# Side-chain replacements in an antibody Fv modelled against a DUF2188 protein

The starting design was an antibody Fv positioned against the strands and adjoining loops of its target, a DUF2188 domain-containing protein from Alphaproteobacteria. All structures and outcomes here were computed rather than measured, and real binding may differ.

Target: MTTAIFIVIFARKKWWIDLNGKTKGPFVTMDGAQQEAVALASGFAKDGRRAEVQVAEPGEKRRIVYQSSDIGMLGRAAALTNH

Starting design: VH: QVQLQQSGPRLVRPSQTLSLTCAISGDSITNGADGWNWIRQSPSRGLEWLGYTYYEDKWNNDYAVSVKSRITVNPDTSRNQFTLQLNSVTPEDTALYYCARGTITGSFDYWGQGTLVTVSS VL: QSALTQPASVSGSPGQSITISCTGTSSAVGYDSSVSWYQQHPDKAPKVLLYYVDRRPSGVSSRFSGSKSGNTASLTISGLQAEDQADYHCSSLLTGSIRVFGGGTKLTVL

The predicted pose of the binder on its target:
Amino acid sequence: MTTAIFIVIFARKKWWIDLNGKTKGPFVTMDGAQQEAVALASGFAKDGRRAEVQVAEPGEKRRIVYQSSDIGMLGRAAALTNH
Amino acid sequence: QVQLQQSGPRLVRPSQTLSLTCAISGDSITNGADGWNWIRQSPSRGLEWLGYTYYEDKWNNDYAVSVKSRITVNPDTSRNQFTLQLNSVTPEDTALYYCARGTITGSFDYWGQGTLVTVSS
Amino acid sequence: QSALTQPASVSGSPGQSITISCTGTSSAVGYDSSVSWYQQHPDKAPKVLLYYVDRRPSGVSSRFSGSKSGNTASLTISGLQAEDQADYHCSSLLTGSIRVFGGGTKLTVL
């Protein structure tokens, strides 16, 4: 299964969220874009998909700021069916 | 799904204006996350980005330094298309011209079919 | 001379992996540069393979991967196939909104 990897980037003096070439924005602040990206990724996780958010600041290495609990979603479904 | 269709004359005389049109289907030219670019290709210079227009509260442009005194890229929202005008052409402007959609992440994800423009007498 | 330097040509055999380099200044390729890669077959428009160094659009084979180290971005093609024979171009955002391309690399599959 392919993990949904959102990336928060800086372009045109604003912040944006990308997922596989689809973008959302602009956001004035990095925190605003990051909060929205985490919300989107959390929605994927609630639907049973693995999701991750990365942030790419100018001049810095990319960093991971959110990862879904893969076992949590699958584990909860497995626990319910194993009763 | 997104398609860019180019049109315009293939032969232009020196000192005249080169004009090309790119019609967009499957997307809106006012999509604020995208930019509408012209890129040309020649054996001597390879791929060369010329400039673009994009909509963010208003229409904005940026142009390559090498052509910025001669170039205009104009949107036409009513026809969902954009144009290139390059003034005062010389034989050095002979090239294969592409229009392309640019993403905010900095890539060109859809390209027109290309138009070979020859500048000669 | 281009602000992005690529080798003029590379070659490989079917099944092998090859790497194409794209070297520029730190403002062109550095830590967070928006480097993208394009494949161009003869008489065809370029097609995007990678964007933002290492991200693949939907529909692009996982045989294409990207990385960067210092001021050099790299495209790696694993499991070479005959249809991979093409020109490959890198591009980056140079200072503000100005875009530049490398000189291109001709890949020959022998």

Numbering is sequential along each chain. Binder residues carry the label VH or VL, and unlabelled residues belong to the target.

VH Ile104, in CDR-H3, rested against Ala11, Arg12, Trp16 and Thr23, while VH Glu56 formed a salt bridge with Lys14. VL Tyr52 covered Ile7 and Ile9, VL Tyr51 and VL Arg55 engaged Asp18, and VL Asp54 paired with Arg62. CDR-L1 lay along the target loop containing Pro58 and Gly59. Each mutant was made from, and compared with, the best design up to that point, called the baseline.

## 1. VH 54 and VL 52

Modeling suggested that, with tryptophan in place of both VH Tyr54 and VL Tyr52, the binder retained about the same affinity. The new VH ring leaned on Arg12 as tyrosine had. VL Trp52 kept Ile7 and Ile9, reached Ala56 and made a backbone hydrogen bond to Arg62. These additions brought no net advantage, and the baseline was kept.

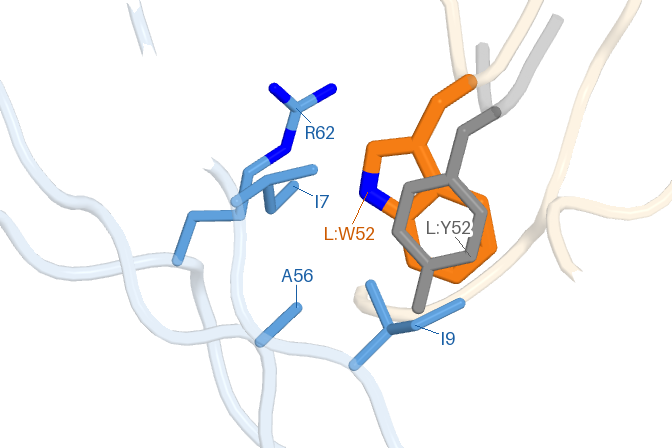
Tryptophan (orange) in place of VL Tyr52 (gray), with target Ile7, Ile9, Ala56 and Arg62 in blue. Throughout, dashed lines are the polar contacts of just the one model drawn; a bond that most other predictions lack is treated as absent in the text.

## 2. VL 52

Of the baseline and a mutant with only tryptophan in place of VL Tyr52, the better predicted binder was the mutant. The larger ring exchanged Ile7 for Ala56 while staying on Ile9, and the backbone hydrogen bond to Arg62 appeared again. This suggested that VH Trp54 had offset a benefit in mutant 1. VL Trp52 was carried forward.

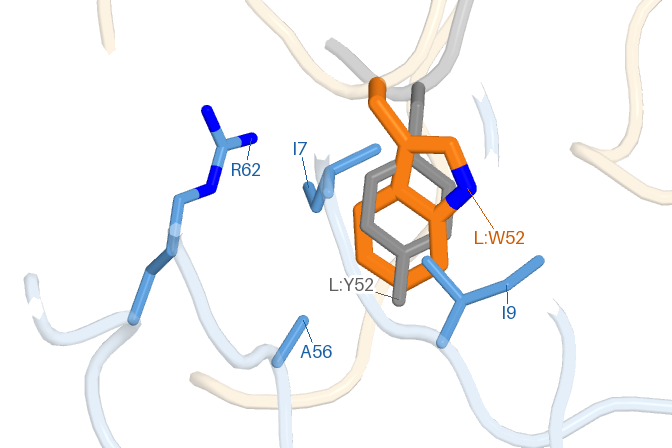
Tryptophan in place of VL Tyr52, beside Ile7, Ile9, Ala56 and Arg62.

## 3. VH 32, 103 and 104

If isoleucine was introduced in place of VH Gly32, glycine in place of VH Thr103 and valine in place of VH Ile104, binding was expected to improve. VH Ile32 preserved a backbone hydrogen bond to Arg12 and added nonpolar packing against Trp16 and Pro26, a plausible but unisolated source of the gain. The shorter VH Val104 held Ala11, Trp16 and Thr23 but not Arg12, and VH Thr105 left Ile9. Neither residue at VH 103 consistently met the target. All three replacements entered the baseline.

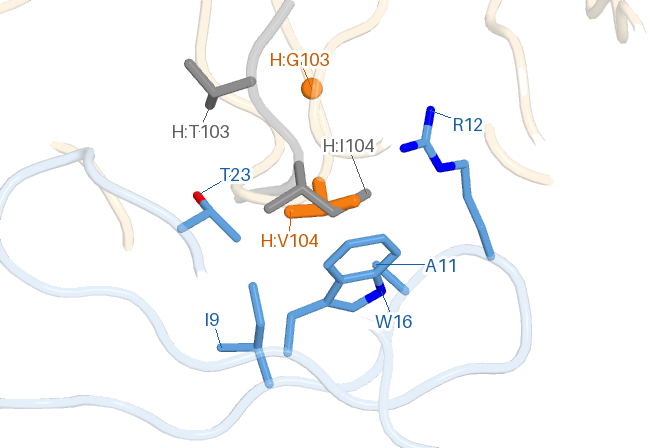
Valine in place of VH Ile104 and glycine in place of VH Thr103, with Ala11, Arg12, Trp16 and Thr23.

## 4. VL 32, 33 and 52

Modeling suggested that, with tyrosine in place of VL Asp32, aspartate in place of VL Ser33 and tyrosine in place of VL Trp52, the binder gained affinity. The first two positions had lacked lasting contacts in the baseline. Now VL Tyr32 lay against Pro58, VL Asp33 formed a salt bridge with Arg62, and neighboring VL Tyr31 engaged Pro58 and Gly59. The restored VL Tyr52 gave up Ala56, a loss the closer fit of CDR-L1 may have outweighed. This mutant became the baseline.

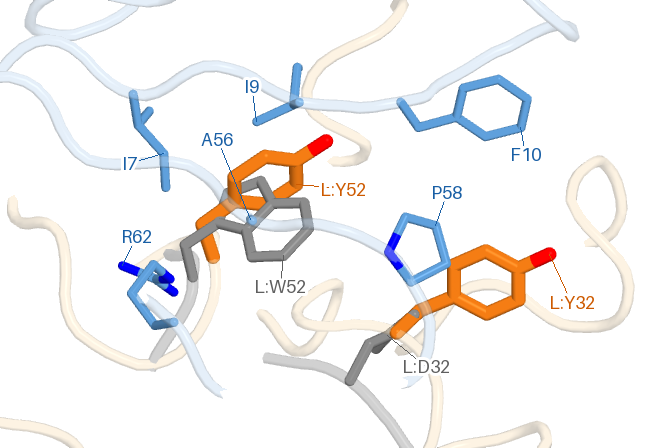
Tyrosine in place of both VL Trp52 and VL Asp32, with Ile7, Ile9, Ala56, Pro58 and Arg62.

## 5. VH 104, VL 51 and VL 52

Between the baseline and a mutant with tryptophan in place of VH Val104, histidine in place of VL Tyr51 and lysine in place of VL Tyr52, the better predicted binder was the baseline, by far. The old residues had engaged the Trp16 patch, Asp18 and the Ile7–Ile9 surface, respectively. The mutant could not be placed reliably on the target, so no new contacts could explain the result. It was set aside.

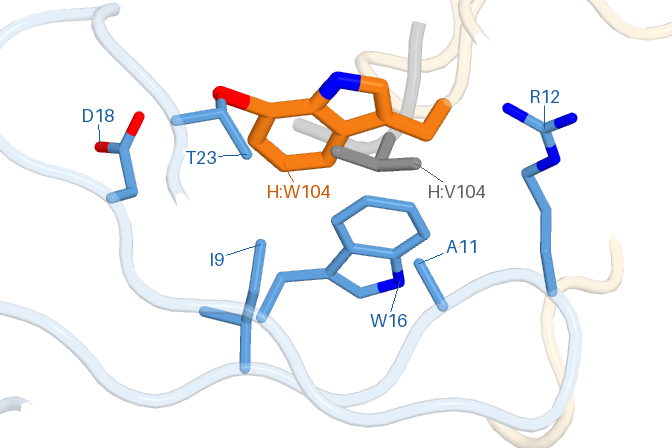
Tryptophan in place of VH Val104, with Ala11, Arg12, Trp16 and Thr23.

## 6. VL 32, 33 and 51

If phenylalanine was put in place of VL Tyr32, tyrosine in place of VL Asp33 and phenylalanine in place of VL Tyr51, binding was expected to weaken. VL Phe32 lost Pro58, and VL Tyr33 traded the Arg62 salt bridge for Ile9, Ala56 and a hydrogen bond to the Phe10 backbone. Lacking a hydroxyl, VL Phe51 touched Asn20 and Gly21 but lost the hydrogen bonds to Asp18 and the Gly21 backbone. The new contacts apparently did not repay the polar ones surrendered, and the baseline stood.

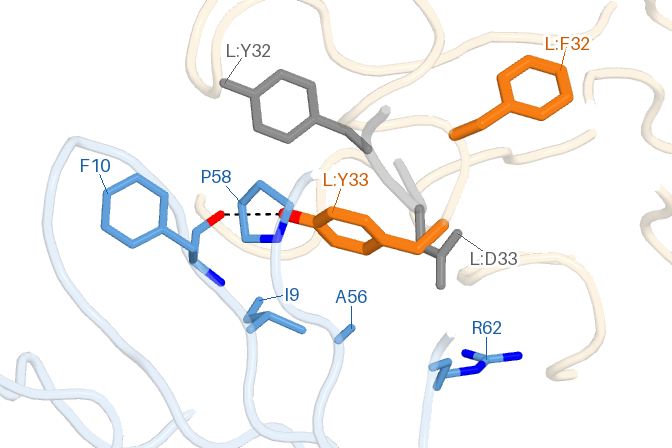
Tyrosine in place of VL Asp33 and phenylalanine in place of VL Tyr32, with Ile9, Phe10, Ala56, Pro58 and Arg62.

## 7. VH 33 and VL 29

Modeling suggested that, with valine in place of VH Ala33 and leucine in place of VL Val29, the binder gained affinity. Alanine had reached only Thr23, whereas the branched VH Val33 also met Trp16. VL 29 stayed out of regular contact, and VL Arg55 lost some packing against Ile5. Fuller coverage of Trp16 was a likely explanation, although an indirect effect of the leucine could not be excluded. Both replacements were carried forward.

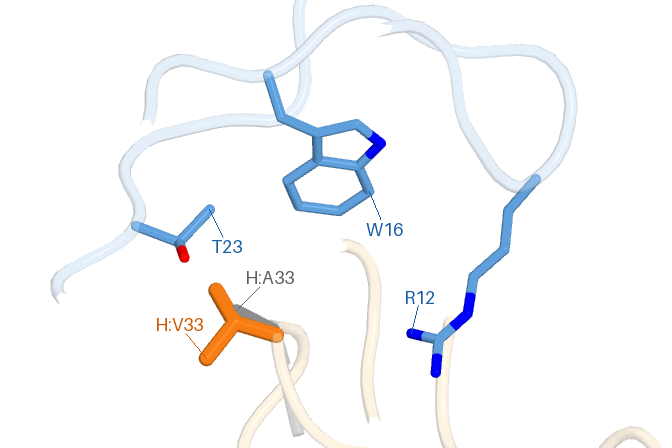
Valine in place of VH Ala33, near Arg12, Trp16 and Thr23.

## 8. VH 104

Of the baseline and a mutant with aspartate in place of VH Val104, the better predicted binder was the baseline. The aspartate and VH Glu56 each gained a salt bridge with Arg12. However, valine's contacts with Ala11, Trp16 and Thr23 vanished, VH Ile32 and VH Val33 came off Trp16, and VH Asp34 lost its backbone hydrogen bond to Arg12. Nonpolar packing thus seemed worth more here than charge pairing, and valine was retained.

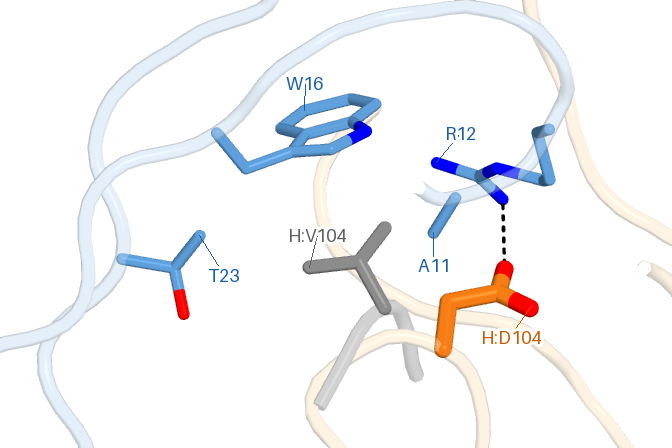
Aspartate in place of VH Val104, with Ala11, Arg12, Trp16 and Thr23.

## 9. VL 31 and 55

If asparagine was introduced in place of VL Tyr31 and tyrosine in place of VL Arg55, binding was expected to weaken greatly. VL Asn31 kept the backbone hydrogen bond with Gly59 but not the ring's packing against Pro58 and Gly59. VL Tyr55 stayed on Ile7 and engaged Asn20, forfeiting the Asp18 salt bridge and a hydrogen bond to the Ile5 backbone. Either replacement could have driven the decline, and neither was kept.

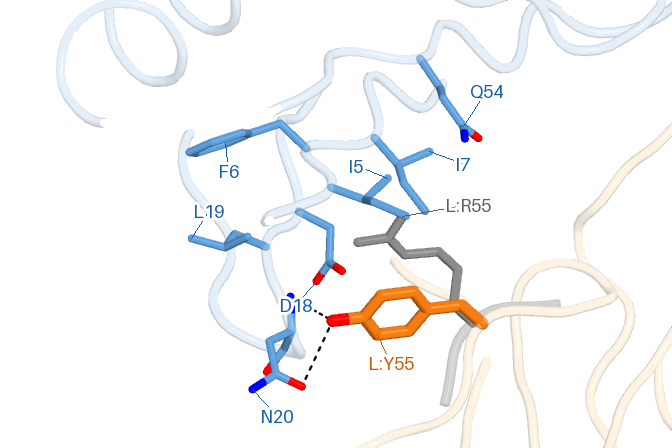
Tyrosine in place of VL Arg55, with Ile5, Ile7, Asp18 and Asn20.

## 10. VH 56

Modeling suggested that, with aspartate in place of VH Glu56, the binder's affinity was about unchanged. The shorter side chain still formed the salt bridge with Lys14, so either acid appeared able to span the gap. The baseline kept glutamate.

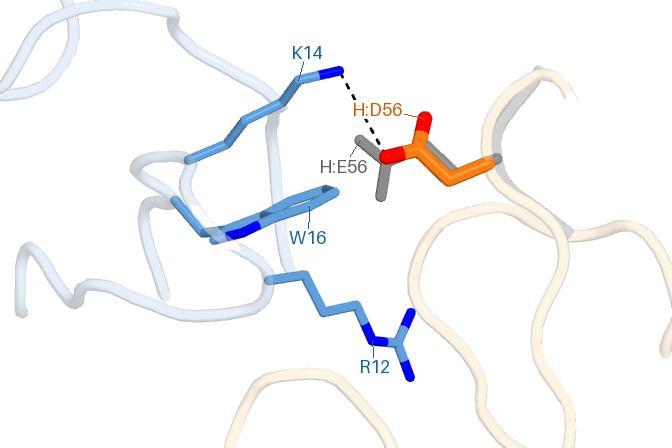
Aspartate in place of VH Glu56, near Arg12, Lys14 and Trp16.

## 11. VH 52

Of the baseline and a mutant with leucine in place of VH Tyr52, neither was predicted to bind better. Tyrosine had only grazed Arg12, and leucine made no persistent contact, although VH Glu56 gained a salt bridge with Arg12. The position seemed peripheral, and the baseline was unchanged.

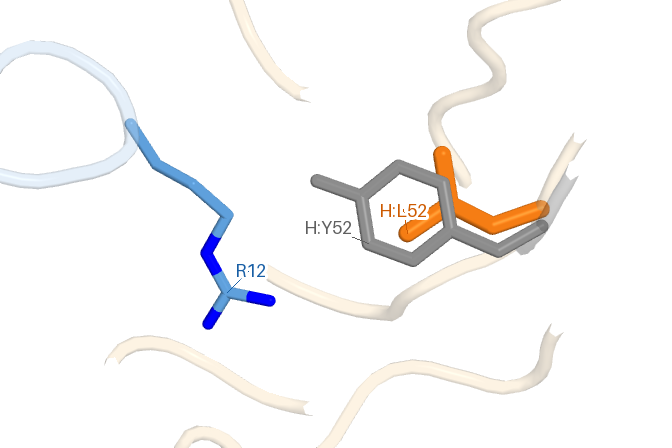
Leucine in place of VH Tyr52, with Arg12.

## 12. VH 32 and VL 54

If leucine was put in place of VH Ile32 and arginine in place of VL Asp54, binding was expected to weaken. Leucine kept the Arg12 hydrogen bond and Trp16 contact but missed Pro26. VL Arg54 set a positive charge beside Arg62, where a salt bridge had been. Repulsion probably contributed, though its effect was not separated from the lost packing. Both replacements were dropped.

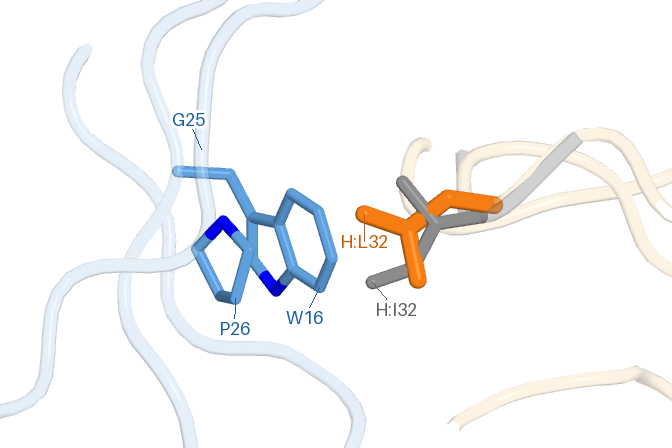
Leucine in place of VH Ile32, with Trp16, Gly25 and Pro26.

## 13. VH 32, 56 and 104

Modeling suggested that, with glycine in place of VH Ile32, glutamine in place of VH Glu56 and asparagine in place of VH Val104, the binder lost much of its affinity. Glycine merely brushed Arg12 and Trp16, and neutral glutamine could not sustain the Lys14 salt bridge. Asparagine hydrogen-bonded to Arg12 and touched Trp16 but left Ala11 and Thr23. Packing and charge pairing appeared to have eroded together, and the baseline stood.

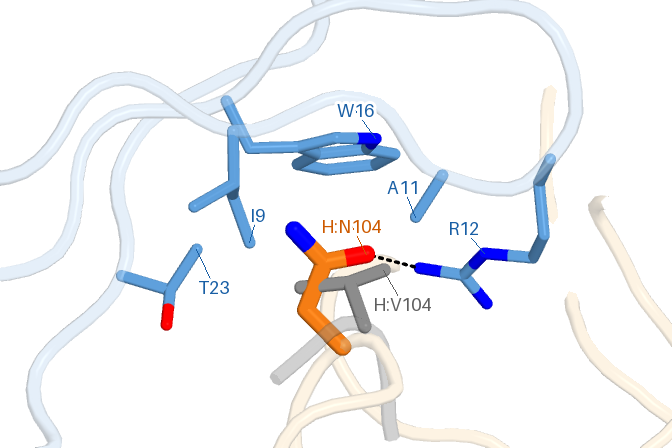
Asparagine in place of VH Val104, with Ala11, Arg12, Trp16 and Thr23.

## 14. VH 32, VH 104 and VL 51

Between the baseline and a mutant with tyrosine in place of VH Ile32, tryptophan in place of VH Val104 and arginine in place of VL Tyr51, the baseline was predicted to bind far better. VH Tyr32 left Arg12, Trp16 and Pro26 and only skimmed Thr23, while VH Trp104 kept valine's partners except Thr23. VL Arg51 engaged Asn20 rather than Asp18, despite its complementary charge. The larger residues may have fitted poorly, and none was adopted.

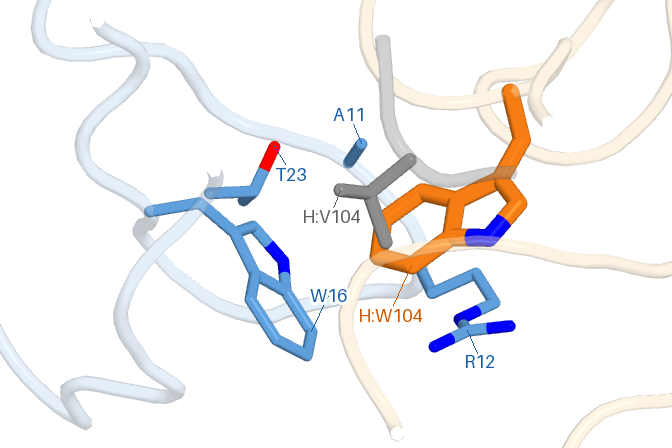
Tryptophan in place of VH Val104, beside Ala11, Arg12, Trp16 and Thr23.

## 15. VL 33 and 52

If tyrosine was introduced in place of VL Asp33 and tryptophan in place of VL Tyr52, binding was expected to weaken. VL Tyr33 lay against Ala56, Glu57 and Arg62 and hydrogen-bonded to the target backbone, but the salt bridge was gone and VL Arg55 now sat near the like-charged Arg62. VL Trp52 kept Ile9 but lost Ile7 and Ala56. Because this tryptophan had helped in mutant 2, removal of the acid seemed the likelier cause, although the surroundings had since changed. The baseline was retained.

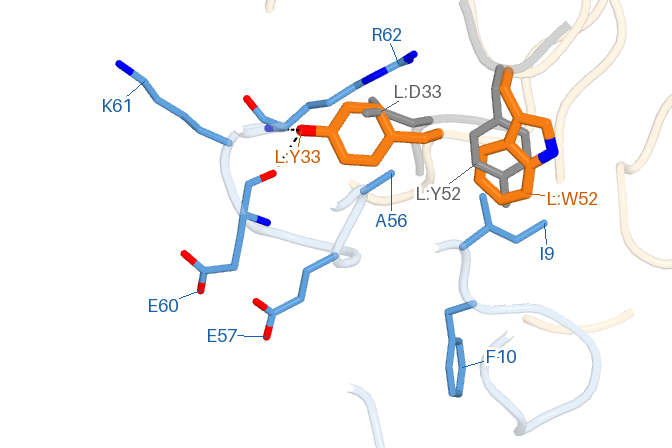
Tryptophan in place of VL Tyr52 and tyrosine in place of VL Asp33, with Ile9, Ala56, Glu57, Glu60 and Arg62.

## The resulting design and the target's preferences

Mutant 7 was the best design overall, with a confidently modelled interface and far better predicted binding than the start. It differed from the start by VH Ile32, VH Val33, VH Gly103, VH Val104, VL Leu29, VL Tyr32 and VL Asp33.

Final design: VH: QVQLQQSGPRLVRPSQTLSLTCAISGDSITNIVDGWNWIRQSPSRGLEWLGYTYYEDKWNNDYAVSVKSRITVNPDTSRNQFTLQLNSVTPEDTALYYCARGGVTGSFDYWGQGTLVTVSS VL: QSALTQPASVSGSPGQSITISCTGTSSALGYYDSVSWYQQHPDKAPKVLLYYVDRRPSGVSSRFSGSKSGNTASLTISGLQAEDQADYHCSSLLTGSIRVFGGGTKLTVL

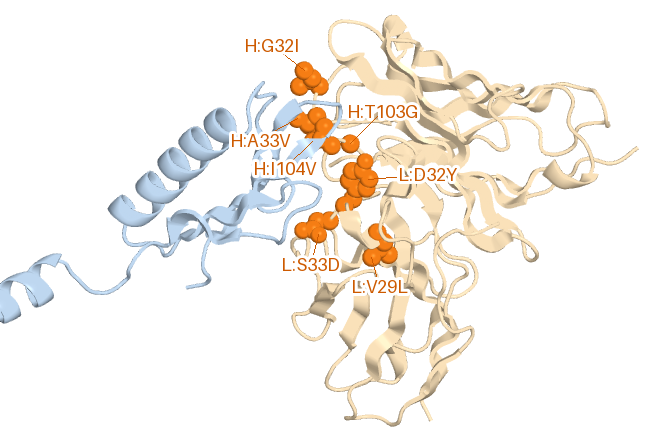
The final complex, with the target pale blue, the binder pale orange and side chains that differ from the start as orange spheres.

The predictions favored branched nonpolar side chains around Trp16, namely isoleucine at VH 32 and valine at VH 33 and VH 104. They also favored tyrosines at VL 31 and VL 32 against Pro58, and an aromatic ring at VL 52 over Ile9. The preferred polar arrangement placed acids at VL 33 and VL 54 facing Arg62, either acid at VH 56 facing Lys14, and the VL Tyr51 hydroxyl and VL Arg55 at Asp18.

The predictions argued most directly against aspartate at VH 104, even though it gained a salt bridge. On the less specific evidence of combined replacements, they also disfavored asparagine or tryptophan there, glycine or tyrosine at VH 32, removal or reversal of the charges facing Arg62, and replacement of the VL partners of Asp18.